Mutating a nanobody against tellurite resistance protein TerB

Target, TerB from Bacteroidales (possibly a single domain): MIKQDFLLVQIEELAKKLAKLLKKKETPGSNTDTLADDCYKDIHLSLQEVQNATAEELTEKVPDWELLELLVKLMLADDRINTDRQQIEKAQQLLYFVQERDRTYSFDRIALAESIRSLLTE

Starting nanobody, numbered sequentially like the target: QVQLVESGGGLVQAGGSLRLSCAASGRTSSIIAMGWFRQAPGKERDIVAAITLRSGRTYYADSVKGRFTISRDNAKNTVYLQMNSLKPEDTAVYYCNAADPLSALDPGKGSWGQGTQVTVSS

Backbone model:
Amino acid sequence: MIKQDFLLVQIEELAKKLAKLLKKKETPGSNTDTLADDCYKDIHLSLQEVQNATAEELTEKVPDWELLELLVKLMLADDRINTDRQQIEKAQQLLYFVQERDRTYSFDRIALAESIRSLLTE
Amino acid sequence: QVQLVESGGGLVQAGGSLRLSCAASGRTSSIIAMGWFRQAPGKERDIVAAITLRSGRTYYADSVKGRFTISRDNAKNTVYLQMNSLKPEDTAVYYCNAADPLSALDPGKGSWGQGTQVTVSS
């Protein structure tokens, strides 16, 4: 593991917040907007920046592939984003960038890619 | 809620073959990927093979490529792991894991089975 201790803490804390958001989503009709906004803030983004930036611009703003993978998961969990085909396509592009930087297989990433493909083929 | 039941493990001589099965039951309609993992004593649980259930894409760990084949029967909600040319190093408890769109967003939080022991004698 060659990441700085600060970066590792950032990754772990964002993953915990995402898990909390996903737990809340299990309740039908729940509103997770505030939790998602807090997650974006941890990586120095706003919802508007995520929506308006290109995939390439987002990889420049979030160069660490572990944080970038968490951003992809967050976008797919955020109902303000995951209902817009253009944003789902952007998330897919970001996942390709993650795959280029981490060439190992991950069951979570395999499943995430399949989930995105299902959303785009409806 | 998904229940996974592994079967097909046992004791086999080096060079032999086994076929593992993982049957899924319960809320199976949302499963998008299934994978086989293994854990030898004193080691971490490692991915062995995975398959996406809609697109049929397969993935293999380098240590098993060419010897193991993952396959699926979507009508039975079952995945198989055909293990050929078994080596003593393949000795482990083999676990099945299933992912859905929400668990794909939460690292390591798929549904797990109880495991099935595979022992390869020299």
């Amino acid at each position: 593991m060659i990441k700085q201790d600060f970066l590792l803490v950032q990754i772990e804390e964002l993953a915990k917040k995402l898990a909390k958001l996903l737990k809340k989503k299990e309740t039908p009709g729940s509103n997770t907007d505030t939790l998602a906004d807090d997650c974006y803030k941890d990586i120095h983004l706003s919802l508007q920046e995520v929506q308006n930036a290109t995939a390439e611009e987002l990889t420049e703003k979030v160069p660490d592939w572990e944080l970038l993978e968490l951003l992809v998961k967050l976008m797919l969990a955020d109902d303000r984003i995951n209902t817009d085909r253009q944003q789902i396509e952007k998330a897919q592009q970001l996942l390709y960038f993650v795959q280029e930087r981490d060439r190992t297989y991950s069951f979570d990433r395999i499943a995430l890619a399949e989930s995105i493909r299902s959303l785009l083929t409806e | 809620q998904v229940q996974l039941v592994e079967s097909g493990g046992g004791l086999v001589q080096a060079g032999g073959s086994l076929r593992l099965s993982c049957a899924a039951s319960g809320r199976t309609s949302s499963i998008i990927a299934m994978g086989w993992f293994r854990q030898a004593p004193g080691k971490e649980r490692d991915i062995v093979a995975a398959i996406t259930l809609r697109s049929g894409r397969t993935y293999y760990a380098d240590s098993v490529k060419g010897r193991f084949t993952i396959s699926r029967d979507n009508a039975k909600n079952t995945v198989y792991l055909q293990m050929n040319s078994l080596k003593p190093e393949d000795t482990a408890v083999y676990y099945c894991n299933a992912a859905d769109p929400l668990s794909a967003l939460d690292p390591g939080k798929g549904s797990w089975g109880q495991g099935t022991q595979v022992t390869v004698s020299s």

All structures and outcomes here are computed predictions, not laboratory measurements.

1. T52L/P101I alters the starting design, our first template. Binder Thr52 in CDR2 rests against target Glu114, and Pro101 in CDR3 grazes target Ser115. By the model's reckoning, the mutant binds far more weakly. It has no reliable placement, so contacts cannot explain the loss.

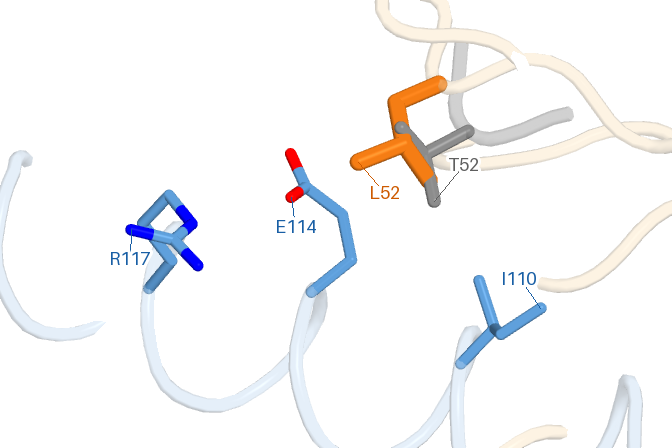
T52L near target Ile110, Glu114 and Arg117, with the old side chain gray, the new one orange and target residues blue. Dashes in these pictures mark polar contacts in a single prediction; the discussion ignores those that don't recur across predictions.

2. T52R/Y59L changes Thr52, beside target Glu114, and CDR2's Tyr59, which lies against target Tyr105 and Ile110. The predicted call is sharply reduced binding. Arginine might seem a natural partner for glutamate, but no credible complex emerges to support that pairing.

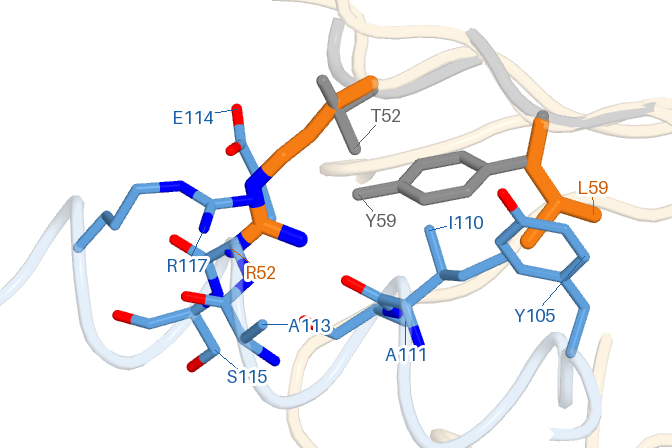
T52R/Y59L overlaid on the earlier pose, near target Tyr105, Ile110 and Glu114.

3. A33L/K109G changes CDR1's Ala33, which touches target Phe107 and Ala111, and CDR3's Lys109, which has no steady contact. The computed outcome is an improvement, and the mutant becomes the template. Leu33 meets the same partners, while Gly109 stays uninvolved. The pose shifts: binder Thr58 gains a backbone hydrogen bond to target Tyr105, while Arg54 and Ser55 lose theirs to target Glu114. Leucine plausibly fills the hydrophobic patch better, though neither mutation is tested alone.

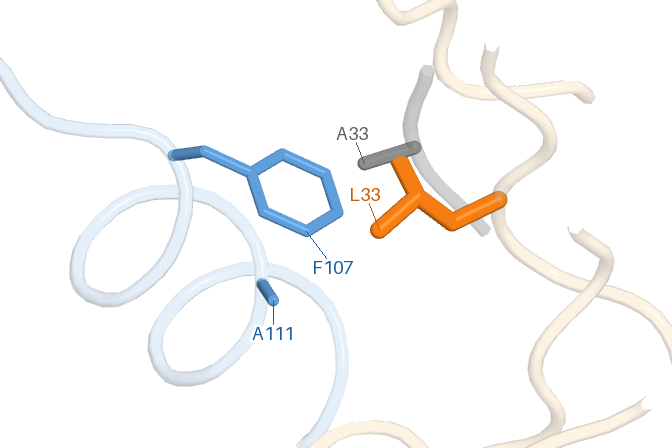
A33L beside target Phe107 and Ala111.

4. L33F/A104L enlarges Leu33, against target Phe107 and Ala111, and CDR3's Ala104, also against Ala111. If these mutations were made, binding would probably be severely compromised. The model cannot place this mutant with confidence. Extra bulk on both sides may crowd target Ala111.

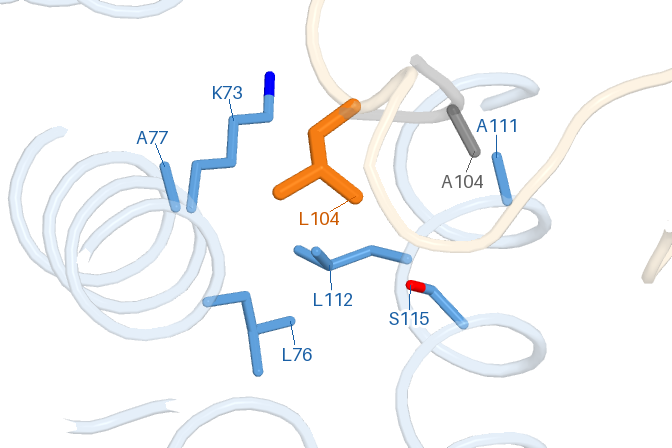
A104L among target Leu76, Ala111, Leu112 and Ser115.

5. I32L replaces a CDR1 isoleucine touching target Glu114, Ser115 and Ser118. Relative to the template, predicted binding deteriorates. Leu32 keeps Glu114 and Ser115 but misses Ser118, and binder Thr58 loses its bond to target Tyr105, despite some new packing elsewhere. These side chains are isomers, so shape probably matters here.

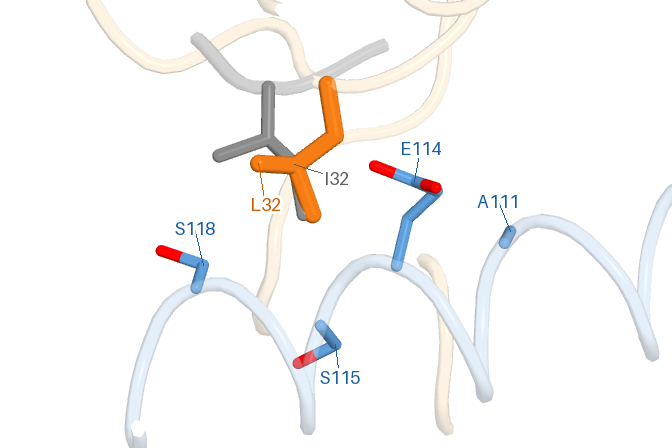
I32L near target Glu114, Ser115 and Ser118.

6. P101E/L105Y changes two CDR3 residues: Pro101, with a backbone hydrogen bond to target Ser115, and Leu105, nestled against target Leu22, Leu76 and Ala77. The mutant shows a large predicted affinity loss. No dependable pose is found. Tyrosine may be too big for leucine's niche, but the new negative charge could also be responsible.

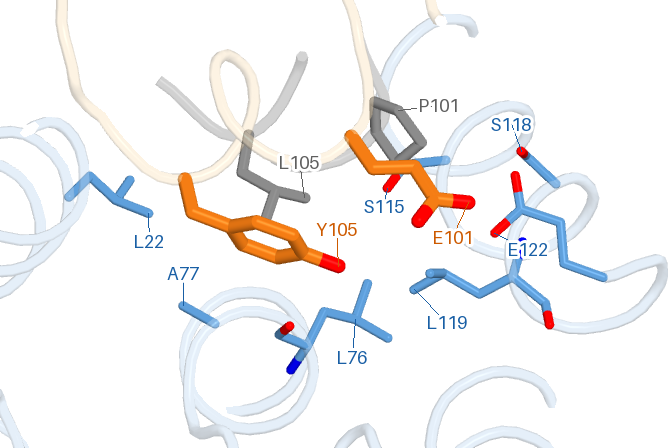
P101E/L105Y overlaid on the earlier pose, near target Leu22, Leu76, Ala77 and Ser115.

7. R57H/Y59V changes CDR2's Arg57, close to the like charge of target Arg117, and Tyr59, spread across target Tyr105, Ser106, Phe107 and Ile110. The model reckons this a weaker binder than the template. His57 only brushes Arg117, and Val59 keeps tyrosine's partners. Valine's smaller surface may cost more than any eased repulsion returns.

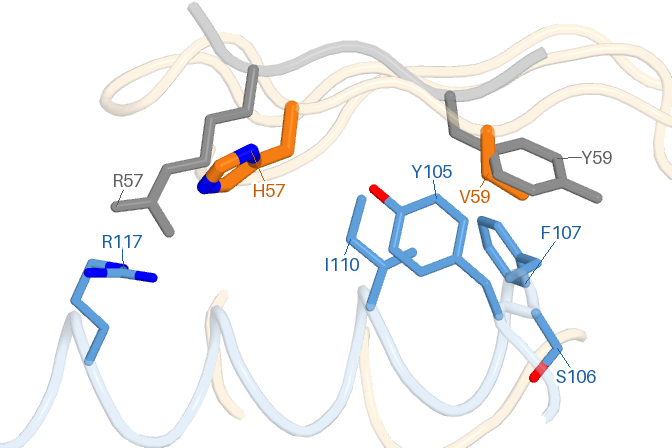
R57H/Y59V near target Tyr105, Phe107, Ile110 and Arg117.

8. P101R replaces the proline whose backbone bonds to target Ser115. The predicted call is enhanced binding, and this becomes the template. Arg101 keeps that bond, lies along target Ser115, Ser118 and Leu119, and hydrogen-bonds to the backbone of target Leu76. Binder Leu105 also gains a backbone bond to target Lys73. Arginine's long stem and hydrogen-donating tip apparently let it bridge two target helices.

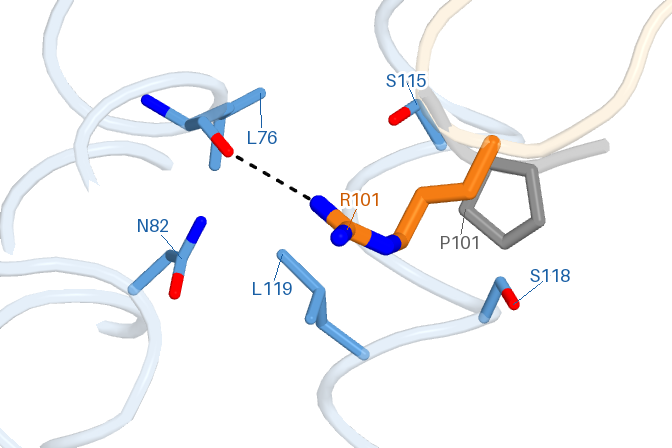
P101R near target Leu76, Ser115, Ser118 and Leu119.

9. T52I/Y59R again changes the threonine beside target Glu114 and the tyrosine covering target Tyr105, Ser106, Phe107 and Ile110. The modelled outcome is a loss. Ile52 still touches Glu114 and Arg59 hydrogen-bonds to Tyr105, but binder Leu33 and Phe37 leave target Phe107, and Ser55 loses its bond to Glu114. The new bond seemingly cannot repay these disruptions.

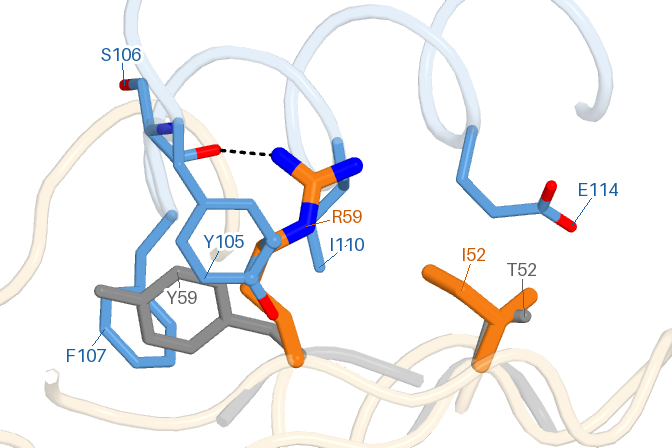
T52I/Y59R near target Tyr105, Phe107, Ile110 and Glu114.

10. A104G removes a methyl group from a residue now only skimming target Ala111. With this mutation, binding would probably be compromised. Gly104 makes the same faint contact, and binder Tyr59 loses target Phe107. The contacts explain little, but glycine may loosen CDR3.

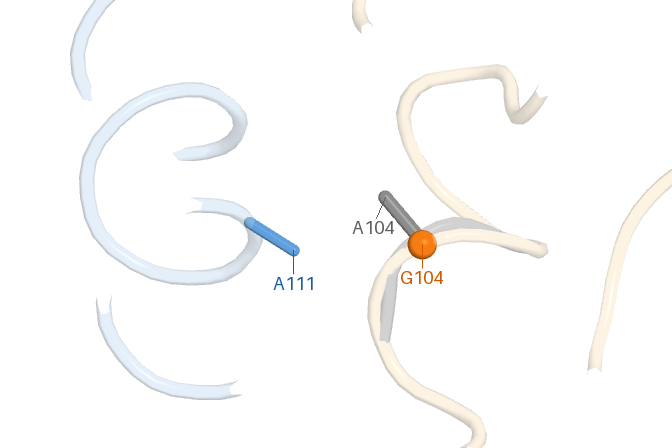
A104G beside target Ala111.

11. A50S/T52V changes CDR2's Ala50, against target Phe107, and Thr52, against target Glu114. Predicted binding deteriorates relative to the template. Both partners are kept, and Ser50 adds a hydrogen bond to target Tyr105. However, the pose shifts, and binder Ser55 and Thr58 lose their bonds to Glu114 and Tyr105, respectively. Even small polarity changes seem able to unseat this loop.

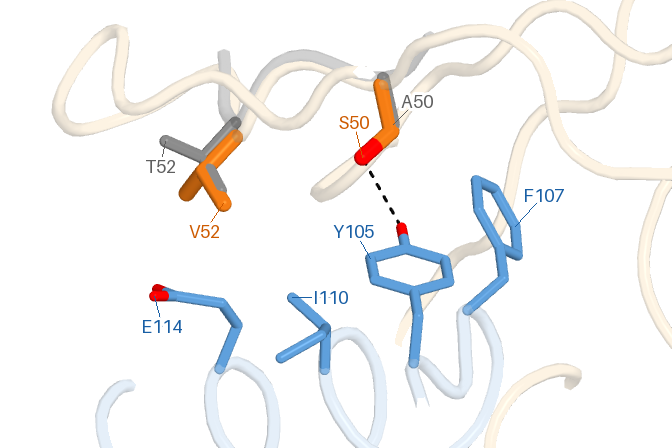
A50S/T52V, with the old binder overlaid on the new pose, near target Tyr105, Phe107 and Glu114.

12. I32G/P107H changes Ile32, against target Glu114 and Ser115, and CDR3's Pro107, at the fringe of target Asp108. Predicted affinity drops steeply. His107 hydrogen-bonds to Asp108, but Gly32 holds no steady contact, and the bonds from binder Ser55 and Thr58 disappear. Losing isoleucine's packing is a plausible cause, consistent with I32L, though removing proline's rigidity may contribute.

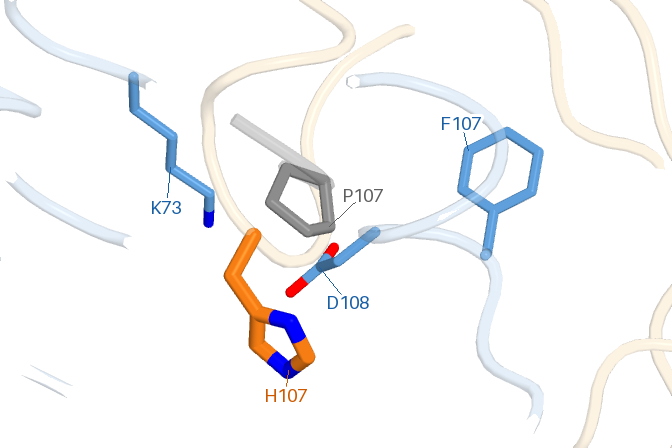
P107H near target Lys73, Phe107 and Asp108.

13. T58V changes the CDR2 residue whose backbone bonds to target Tyr105. By the model's reckoning, the mutant binds about as well as the template, which is retained. Val58 preserves the bond. A main-chain interaction presumably has little need of threonine's hydroxyl.

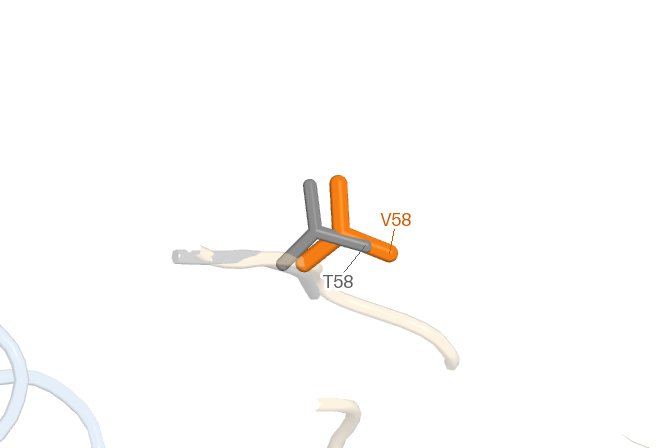
T58V, with no target residue close enough to be drawn.

14. R54I/D106Y changes CDR2's Arg54, pressed against the like-charged target Arg117, and CDR3's Asp106, in slight contact with target Ala19 and Leu22. The predicted call is stronger binding, making this the template. Ile54 lies against target Glu114, Arg117 and Ser118, and the backbones of binder residues 53 to 55 now bond to Glu114. Tyr106 covers target Ala19, Leu22 and Lys23 and hydrogen-bonds to target Glu26. Relieved repulsion and added aromatic packing may both help, but their shares are unknown.

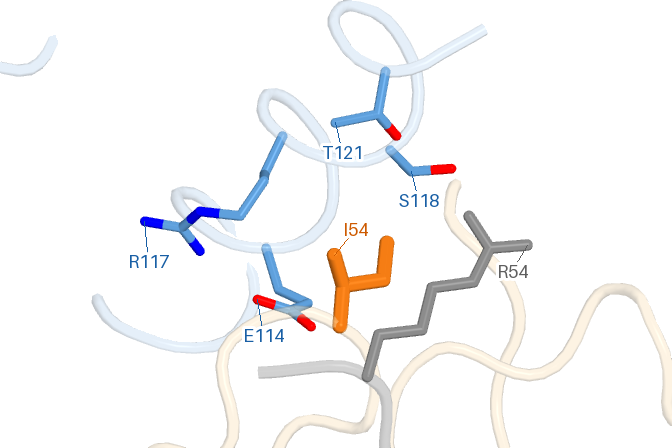
R54I near target Glu114, Arg117 and Ser118.

15. R57Y/G110N changes Arg57, now against target Tyr105, and CDR3's Gly110, just within reach of target Glu26. The computed outcome is a loss. Tyr57 only grazes target Arg117, and Asn110 target Phe107. Binder Thr58 loses its bond to Tyr105, and Leu102 leaves target Ala77. Arg57 may help seat its loop, or CDR3 may need glycine's flexibility.

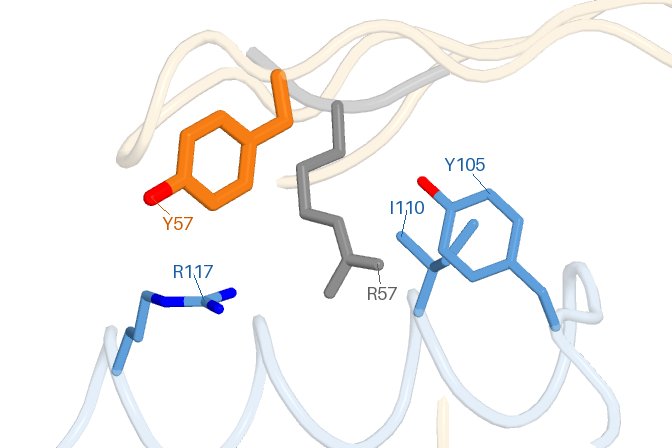
R57Y near target Tyr105, Ile110 and Arg117.

16. L33D/L102G replaces Leu33, against target Phe107 and Ala111, and CDR3's Leu102, against target Leu22, Lys25 and Ala77. Binding of this mutant would probably be badly compromised. No trustworthy complex is obtained. Burying a charge beside Phe107 and stripping away a hydrophobic side chain could each be costly.

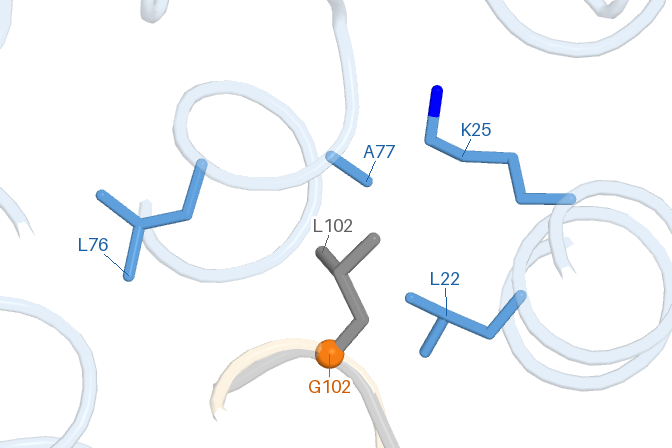
L102G overlaid on the earlier pose, near target Leu22, Lys25 and Ala77.

17. T52S/S55K changes Thr52, against target Ile110 and Glu114, and CDR2's Ser55, which hydrogen-bonds to target Glu114 and Arg117. Against the template, predicted binding deteriorates. Ser52 bonds to Glu114 but leaves Ile110, Lys55 puts positive charge beside Arg117, and residues 53 to 55 lose their bonds to Glu114. Repulsion and the broken network are likely causes.

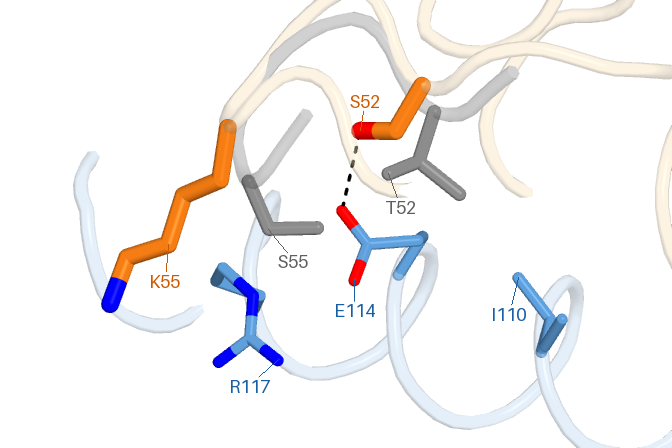
T52S/S55K near target Ile110, Glu114 and Arg117.

18. R101P/Y106D restores two starting residues, replacing Arg101, bonded to target Leu76 and Ser115, and Tyr106, which covers target Ala19, Leu22 and Lys23 and bonds to Glu26. The result is a large predicted affinity loss. Pro101 and Asp106 scarcely reach target Ser115 and Leu22, respectively. The pose shifts, and binder Leu53 and Ile54 lose their bonds to target Glu114, suggesting that CDR3's grip also steadies CDR2.

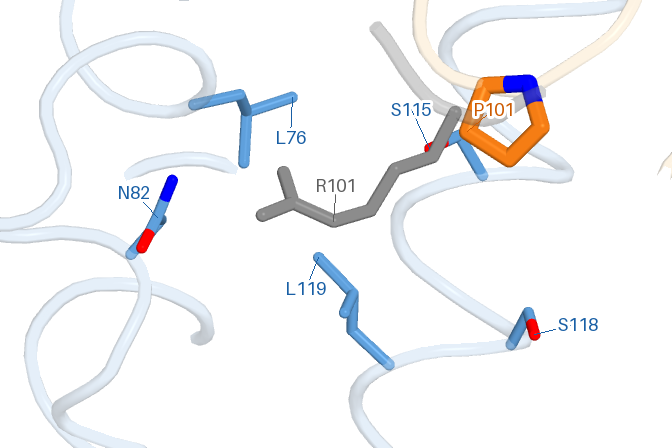
R101P near target Leu76, Ser115 and Leu119.

The best design is mutant 14, carrying A33L/R54I/P101R/D106Y/K109G. Its interface is confidently modelled, and it is predicted to bind far better than the start.

Final sequence: QVQLVESGGGLVQAGGSLRLSCAASGRTSSIILMGWFRQAPGKERDIVAAITLISGRTYYADSVKGRFTISRDNAKNTVYLQMNSLKPEDTAVYYCNAADRLSALYPGGGSWGQGTQVTVSS

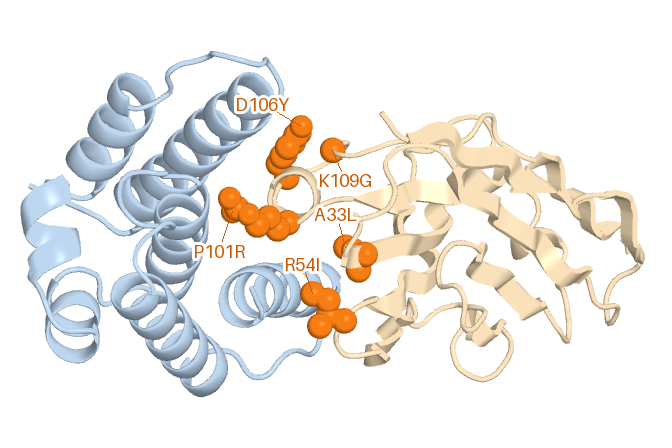
The final complex, with the target pale blue, the binder pale orange and side chains that differ from the start as orange spheres.

The predictions favor a hydrophobic cradle for target Phe107, built from binder Leu33, Ala50, Tyr59 and the framework's Phe37 and Ile47. Along the target helix bearing Glu114 and Arg117, they favor isoleucine at binder positions 32 and 54, a small hydrogen-bonding serine at 55, and a CDR2 backbone free to bond to Glu114. In CDR3, they favor Arg101 reaching target Leu76, alanine at 104, leucines at 102 and 105 near target Leu22, and Tyr106 extending to target Glu26. Position 58 works through its backbone and tolerates valine.

The predictions argue against added positive charge beside target Arg117, aromatic bulk or charge at binder position 33, and glycine at 32, 102 or 104. Every mutant replacing binder Thr52 or Tyr59 also fares worse. Much of this advice rests on paired mutations, with only the preferences at 32, 58, 101 and 104 supported by single mutants.